Side-chain changes in a minibinder against the putative fimbrial chaperone YadV

The surface covered by the binder on YadV, a putative fimbrial chaperone from Citrobacter freundii, consisted of β-strands and their adjoining loops. It offered an exposed strand edge and a hydrophobic patch of phenylalanine, methionine and isoleucine, bordered by polar and charged residues. Every structure and every effect on binding described here was computed rather than measured.

Target sequence: MFYRPSGLTDIASDAPKKLQWQLRNKNGQAVVHVINPTGYFVSFNSISAIVGGKKYNIKNSMIAPKSEFELSVAGLNGSPGKATIDYIAISDFGGPINGKVEI

Starting binder, 86 residues: SRKFEIEAPEATMRRDGEKYNALMYVFRSKKTGRILWLLLAANEDGEYLLFVRISGGLGKEFSSSSEEEILEEFRRYAEEFIRENQ

In silico complex, binder last:
């Protein structure tokens, strides 16, 4: 059983929710642009893009603090109008943090 | 090794106005369930970054103008993780 004093806020566990996601087209290939404005690493167990009900795996699994990454989406071409980013991040304490972001 | 799943995708990283070509190594231990993330990045000026994180812990960052130094740190973390989690 883990105890956390009531006066502390776990800002690291909020970092995945602060990521900024954008779907872009680069030379006919869909790429996901992600910005981590926080001072924390955001590491993933998994990331997927869901487009038109179809799931595409994204292989890059960690976003460094104060950085921007372009992540390829294998098998997804063109400029899709909408996507959902579905992720499982790993907290600093080892637990999963599930998230969905419509972009 | 069948004891580990290893992926090495490439990405572009931007940080502090610098562009890096990055290679992410992800080691997943089937025995312990622990994950090691090693991100190796280089810019056009010959500056190298290594980011390291093991699941359940905080990340670390190393920088060097020596590829040999940064690769030695990479190898050290990878070998230690494999030794401790197989």
């Amino acid at each position: 059983m883990f105890y956390r004093p009531s006066g502390l806020t776990d800002i690291a566990s909020d970092a995945p929710k602060k990521l900024q996601w954008q779907l872009r087209n680069k030379n006919g290939q869909a790429v996901v642009h992600v910005i981590n404005p926080t001072g924390y690493f955001v590491s993933f167990n998994s990331i997927s893009a869901i487009v038109g009900g179809k799931k595409y795996n994204i292989k890059n699994s960690m976003i460094a603090p104060k950085s921007e990454f372009e992540l390829s989406v294998a098998g997804l071409n063109g400029s899709p109008g909408k996507a959902t980013i579905d992720y499982i991040a790993i907290s600093d304490f080892g637990g999963p943090i599930n998230g969905k972001v419509e972009i | 090794s069948r004891k580990f799943e290893i992926e090495a995708p490439e990405a572009t990283m931007r940080r502090d106005g610098e562009k890096y070509n990055a290679l992410m190594y992800v080691f997943r231990s089937k025995k312990t369930g622990r994950i090691l993330w090693l991100l190796l990045a280089a810019n056009e000026d010959g500056e190298y970054l290594l980011f390291v994180r093991i699941s359940g812990g905080l990340g670390k960052e190393f920088s060097s103008s020596s590829e040999e130094e940064i690769l030695e740190e990479f190898r050290r973390y990878a070998e230690e993780f494999i030794r401790e989690n197989q």

The binder's first strand paired with the target's edge, Thr12 and Arg14 forming backbone hydrogen bonds with target Glu70 and Glu68. Binder Trp37 lay against target Ser43, Met62 and Ile90, while binder Arg53 formed a salt bridge with target Asp92. Each step applied several changes to the working design, the best binder up to that point, so no outcome isolated a single change.

1. Glu7→Asp/Pro9→Arg/Arg28→Glu left predicted affinity about the same. On the first strand, Asp7 gained a salt bridge with target Lys59 and Arg9 a hydrogen bond to target Ser61, but on the second, Glu28 lost arginine's hydrogen bonds to target Asn45. Gains and losses may have cancelled, and the starting design was retained.

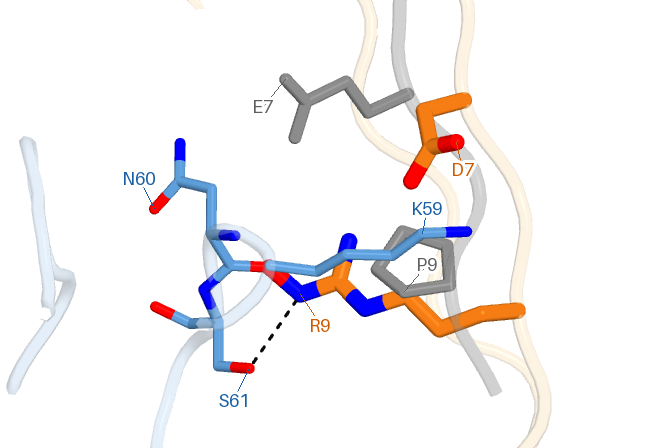
Pro9→Arg/Glu7→Asp, with old side chains in gray, new ones in orange, and target Lys59, Asn60 and Ser61 in blue. These views use one predicted model apiece and draw its polar contacts as dashes; the description keeps to bonds found in a majority of the models.

2. Pro9→Ser/Met13→Val was computed to be favorable and became the working design. Ser9 kept the contact with target Lys59, while Val13 stayed against target Phe69 but no longer reached Ser67. The benefit may have lain in the strand itself, since serine restores the backbone NH that proline lacks and valine favors β-structure.

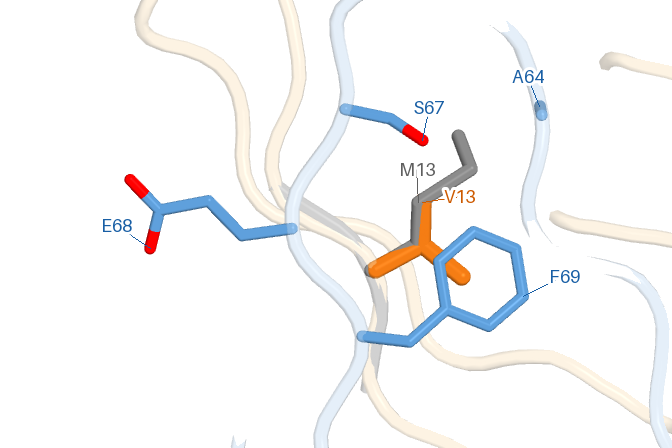
Met13→Val beside target Ala64, Ser67, Glu68 and Phe69.

3. With Ala8→Leu/Glu61→Val, predicted affinity decreased, and the pair was dropped. Position 8 kept its backbone hydrogen bond to target Lys59, and position 61, on the fifth strand, had no lasting target contact in either form. Binder Arg15 lost its bond to target Pro65, but binder Glu7 and Trp37 gained bonds, so the contacts offered no clear explanation.

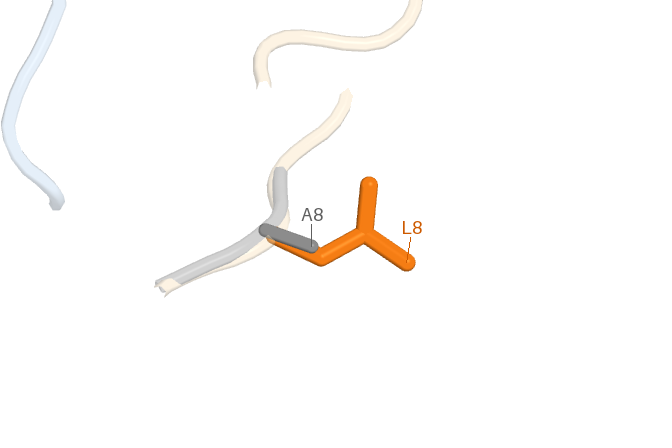
Ala8→Leu, with no target residue near enough to be drawn.

4. Val13→Trp/Arg53→Thr/Leu58→Tyr was computed to be strongly unfavorable and was discarded. Trp13 spread over target Ala64, Ser67 and Phe69. Thr53, on the fourth strand, still bonded to target Ser43 but lost the Asp92 salt bridge and the backbone bonds to Ile90 and Ser91. Binder loop residue Tyr58 only grazed target Asp92, where leucine had rested. A short, neutral residue at 53 probably suited this acidic site poorly.

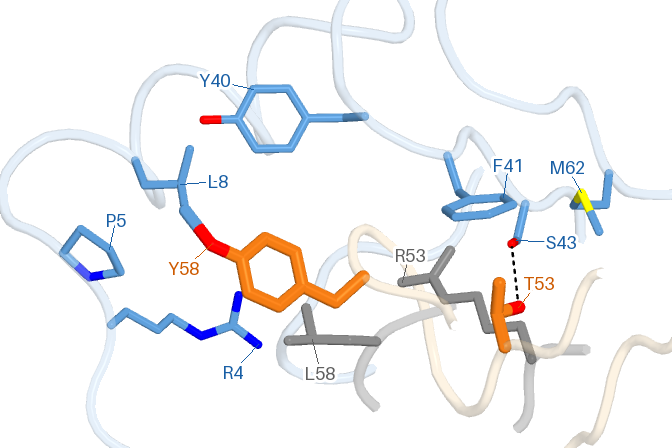
Arg53→Thr/Leu58→Tyr among target residues including Phe41, Ser43 and Met62.

5. Val13→Trp/Val26→Gln/Val52→Ile decreased predicted affinity sharply and was not kept. Trp13 again broadened its contacts, Gln26 hydrogen-bonded to target Phe44 and Asn60, and position 52 remained marginal. However, binder Phe51 left target Ala64, and binder Arg53 left target Met62. A second large decrease involving Trp13 suggested that its bulk disturbed the surrounding fit.

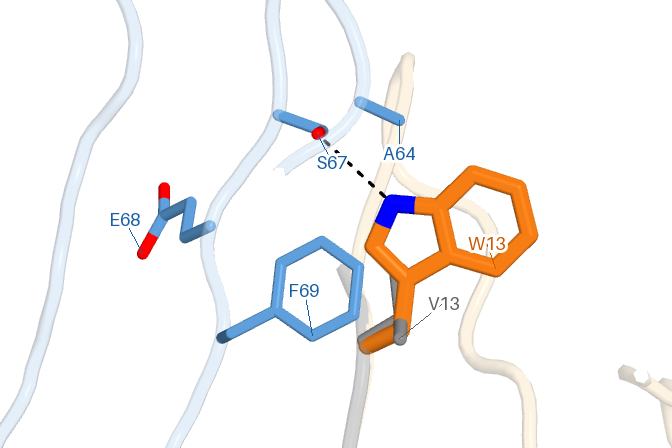
Val13→Trp beside target Ala64, Ser67, Glu68 and Phe69.

6. Glu7→Trp/Arg14→Ala/Arg28→Lys was computed to be unfavorable, leaving the working design in place. Trp7 settled against target Lys59, and Ala14 preserved the backbone pairing with target Glu68. Lys28 kept arginine's charge but not its hydrogen bonds to target Asn45, and binder Trp37 lost hold of target Phe44, possibly loosening the center of the interface.

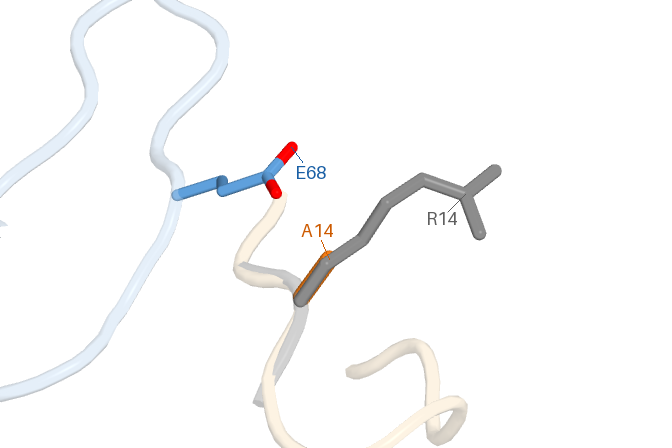
Arg14→Ala opposite target Glu68.

7. After Arg14→Ala/Val26→Leu, predicted affinity decreased, and neither change was kept. Strand pairing persisted, but Leu26 only brushed target Asn60, against which valine had sat. As in the previous step, removing a positive charge near target Glu68 may have contributed, although no salt bridge had been seen there.

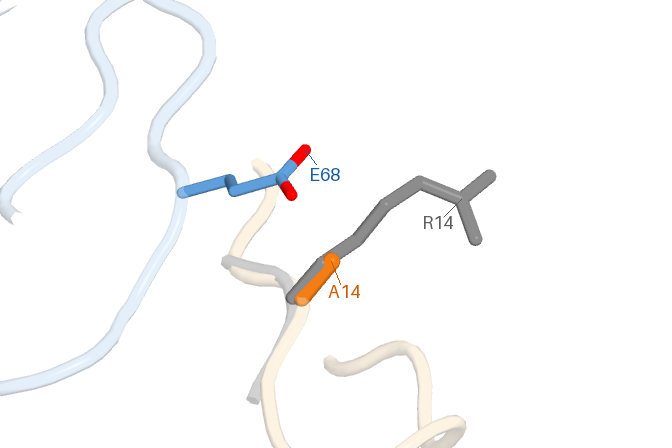
Arg14→Ala with target Glu68.

8. Ala8→Glu/Gly57→His made no appreciable difference to predicted affinity and was not adopted. Position 8 bonded to target Lys59 through its backbone regardless of side chain, and loop position 57 remained at the fringe of target Asp92.

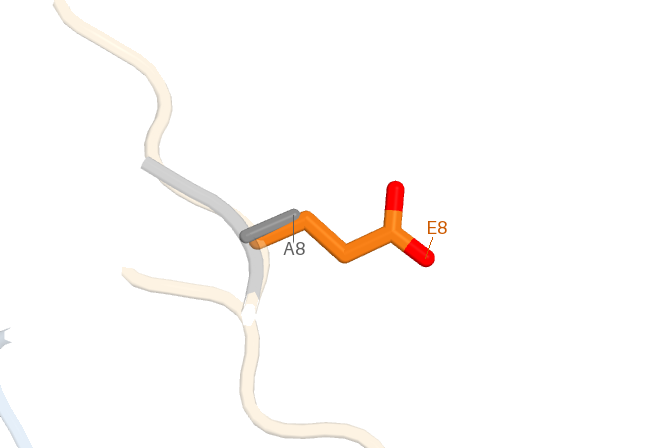
Ala8→Glu, with no target residue within drawing distance.

9. Arg15→His/Ile35→Met/Glu79→Arg increased predicted affinity and was carried forward. His15 hydrogen-bonded to target Ser67, replacing arginine's bond to the target Pro65 backbone. On the third strand, the longer, flexible Met35 lay against target Asn45, which isoleucine had scarcely reached. Helical position 79 made no lasting target contact. Binder Glu7 and Trp37 also gained bonds to the backbone of target Asn60 and Ser61, suggesting a closer overall fit.

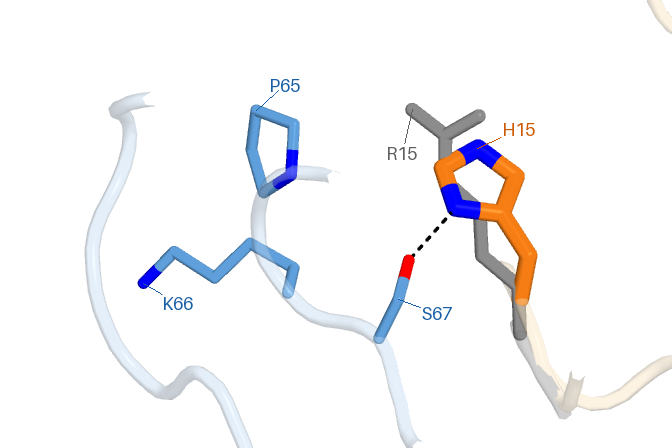
Arg15→His near target Pro65, Lys66 and Ser67.

10. His15→Leu/Met24→Ile was computed to be roughly neutral, and the working design stood. Leu15 exchanged the hydrogen bond to target Ser67 for nonpolar contact. Ile24 kept target Ser61 but lost Met62, which binder Arg53 now touched, perhaps in compensation.

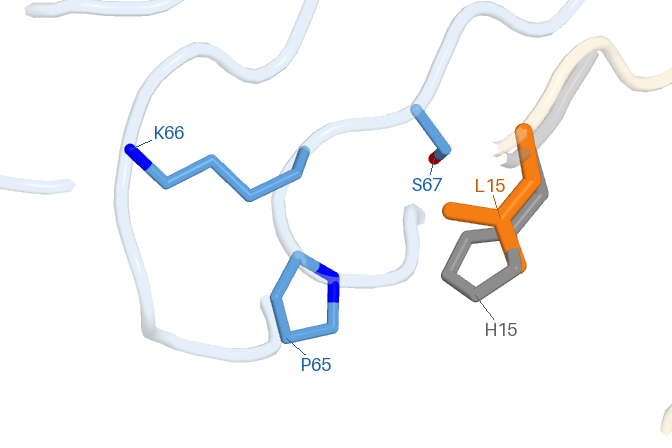
His15→Leu near target Pro65, Lys66 and Ser67.

11. Arg28→Leu/Gly56→Leu produced a large decrease in predicted affinity and was rejected. Leu28 lost the bond to target Asn45, Leu56 lost glycine's light contact with the target loop around Asp92, and binder Trp37 parted from target Phe44. Because losing Arg28 had been tolerated in step 1, a need for glycine's small size or flexibility at loop position 56 was plausible, though unproven.

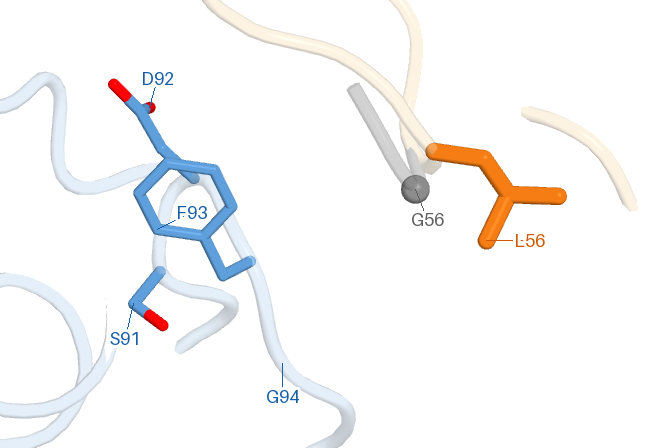
Gly56→Leu beside target Ser91, Asp92, Phe93 and Gly94.

12. Met24→His/Trp37→Leu/Gly59→Val was computed to be highly unfavorable and was abandoned. The binder could not be placed reliably, so its new contacts were unknown. Trp37 had spanned target Ser43, Phe44, Ser61, Met62 and Ile90 and bonded to the target backbone. Leucine lacks both the broad ring and its NH donor, a likely cost, although the other changes may have contributed.

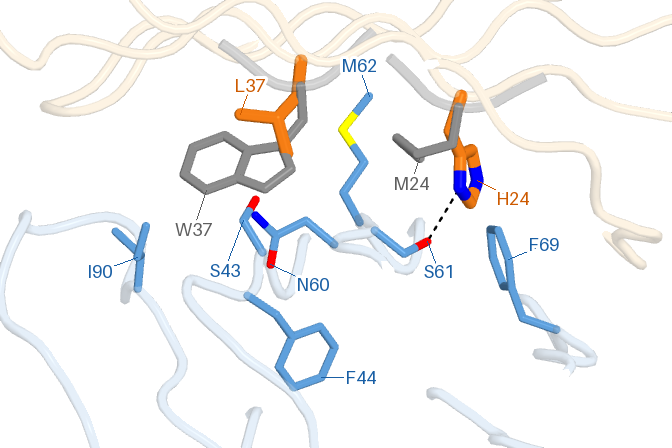
Trp37→Leu/Met24→His among target residues including Phe44, Ser61, Met62 and Ile90.

13. Under Glu7→Asp/Ala8→Gln/Gly59→Arg, predicted affinity decreased greatly, and the set was dropped. The shorter Asp7 lost its contact with target Lys59 and its bond to Asn60, while binder Gln8 kept its backbone bond. Loop residue Arg59 reached target Phe41, but binder Met35 and Trp37 separated from target Asn45 and Phe44, respectively. Bulk in this loop may have shifted the binder's sheet.

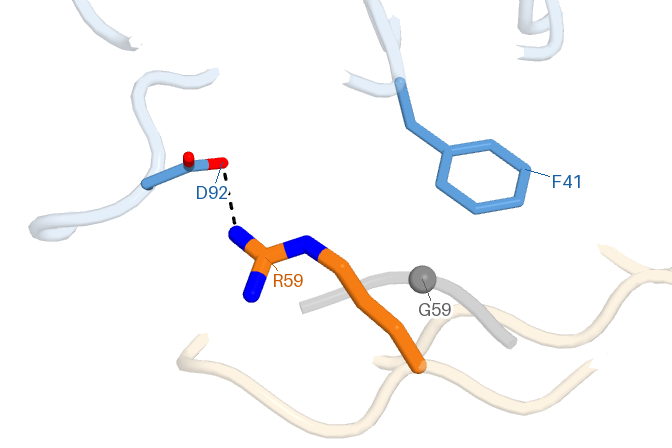
Gly59→Arg near target Phe41 and Asp92.

14. His15→Phe/Val26→Ile/Gly59→Pro was computed to be unfavorable and was set aside. The new side chains added contact with target Ala64, Ser61 and Phe41, respectively. However, position 15 lost its hydrogen bond to target Ser67, and binder Glu7 and Ala8 lost theirs to target Asn60 and Lys59. The extra nonpolar contact apparently did not offset the disturbance.

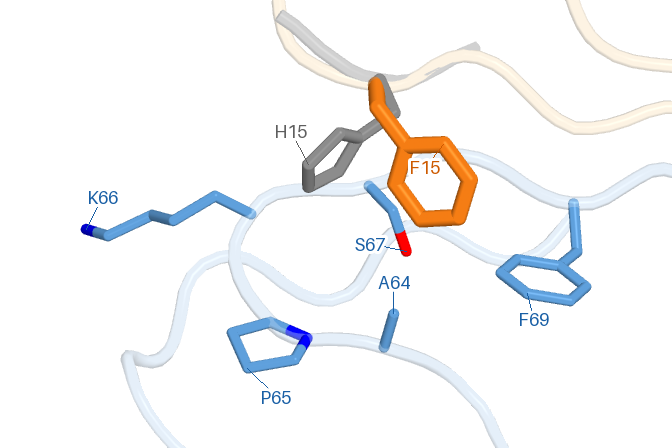
His15→Phe beside target Ala64, Pro65, Lys66, Ser67 and Phe69.

15. With Met24→Val/Tyr48→Phe/Arg53→Lys, predicted affinity increased, giving a new working design. Lys53 preserved the salt bridge to target Asp92 and the bonds to Ser43 and Ile90, though not Ser91. The smaller Val24 kept target Ser61 and relinquished Met62, which binder Lys53 and Leu39 now contacted. Position 48 stayed outside the interface. Repacking around target Met62 may have outweighed the loosening of binder Glu7 and Ala8 from target Lys59.

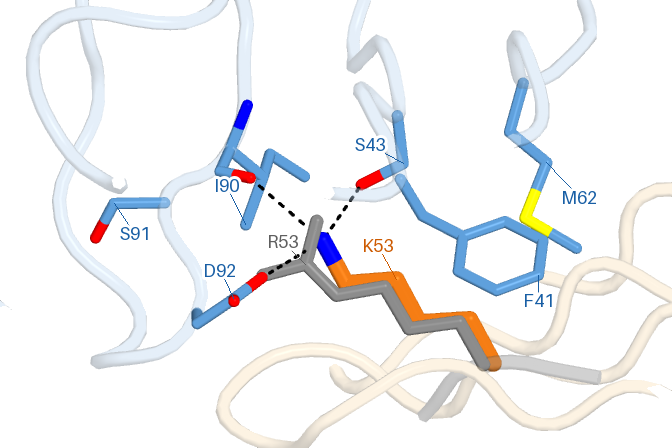
Arg53→Lys among target residues including Ser43, Met62, Ile90 and Asp92.

16. Phe51→Trp/Glu84→Leu/Asn85→His left predicted affinity essentially unchanged and was not retained. Trp51, on the fourth strand, kept target Phe41 and Ala64 and added Phe69, while helical positions 84 and 85 made no lasting target contact. Phenylalanine seemed sufficient for this hydrophobic patch.

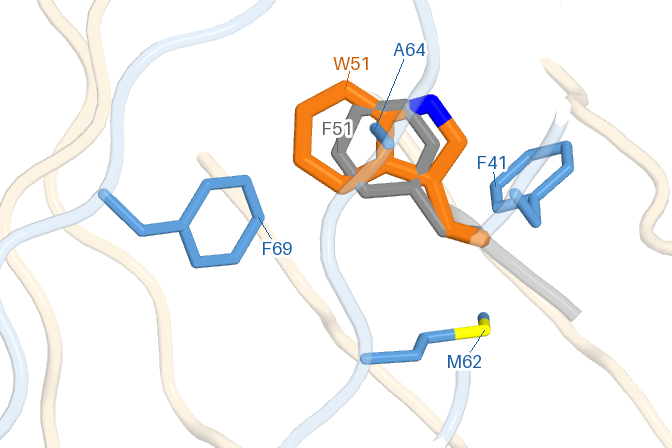
Phe51→Trp beside target Phe41, Met62, Ala64 and Phe69.

The best design was that of step 15, which carried Pro9→Ser/Met13→Val/Arg15→His/Met24→Val/Ile35→Met/Tyr48→Phe/Arg53→Lys/Glu79→Arg. Its predicted affinity was far above that of the start, and its interface was modelled with confidence.

Final sequence: SRKFEIEASEATVRHDGEKYNALVYVFRSKKTGRMLWLLLAANEDGEFLLFVKISGGLGKEFSSSSEEEILEEFRRYAREFIRENQ

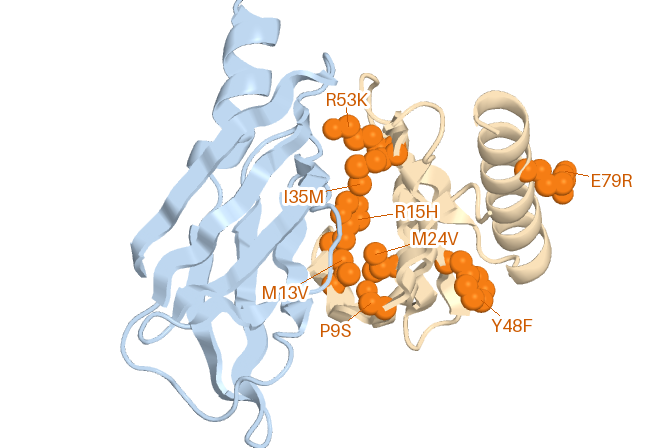
The final complex, with the target in pale blue, the binder in pale orange and side chains differing from the start as orange spheres.

Overall, the predictions favored a binder that paired with the target's strand edge through the backbone of positions 12 and 14, with serine at 9, a compact valine at 13 against target Phe69, and histidine at 15, where leucine was also tolerated. At the center they favored Trp37, supported by small hydrophobic residues at 24 and 26, Met35, Leu39 and an aromatic ring at 51. Position 53 appeared to need a long, positively charged side chain that could reach target Asp92.

The predictions disfavored sets of changes that placed tryptophan at 13, shortened position 37 to leucine or 53 to threonine, or replaced binder Arg14, Val26, Gly56 or Gly59, although none of these was tested alone. Extra contact at the margins brought no computed gain when it came with the loss of packing between binder Trp37 and target Phe44.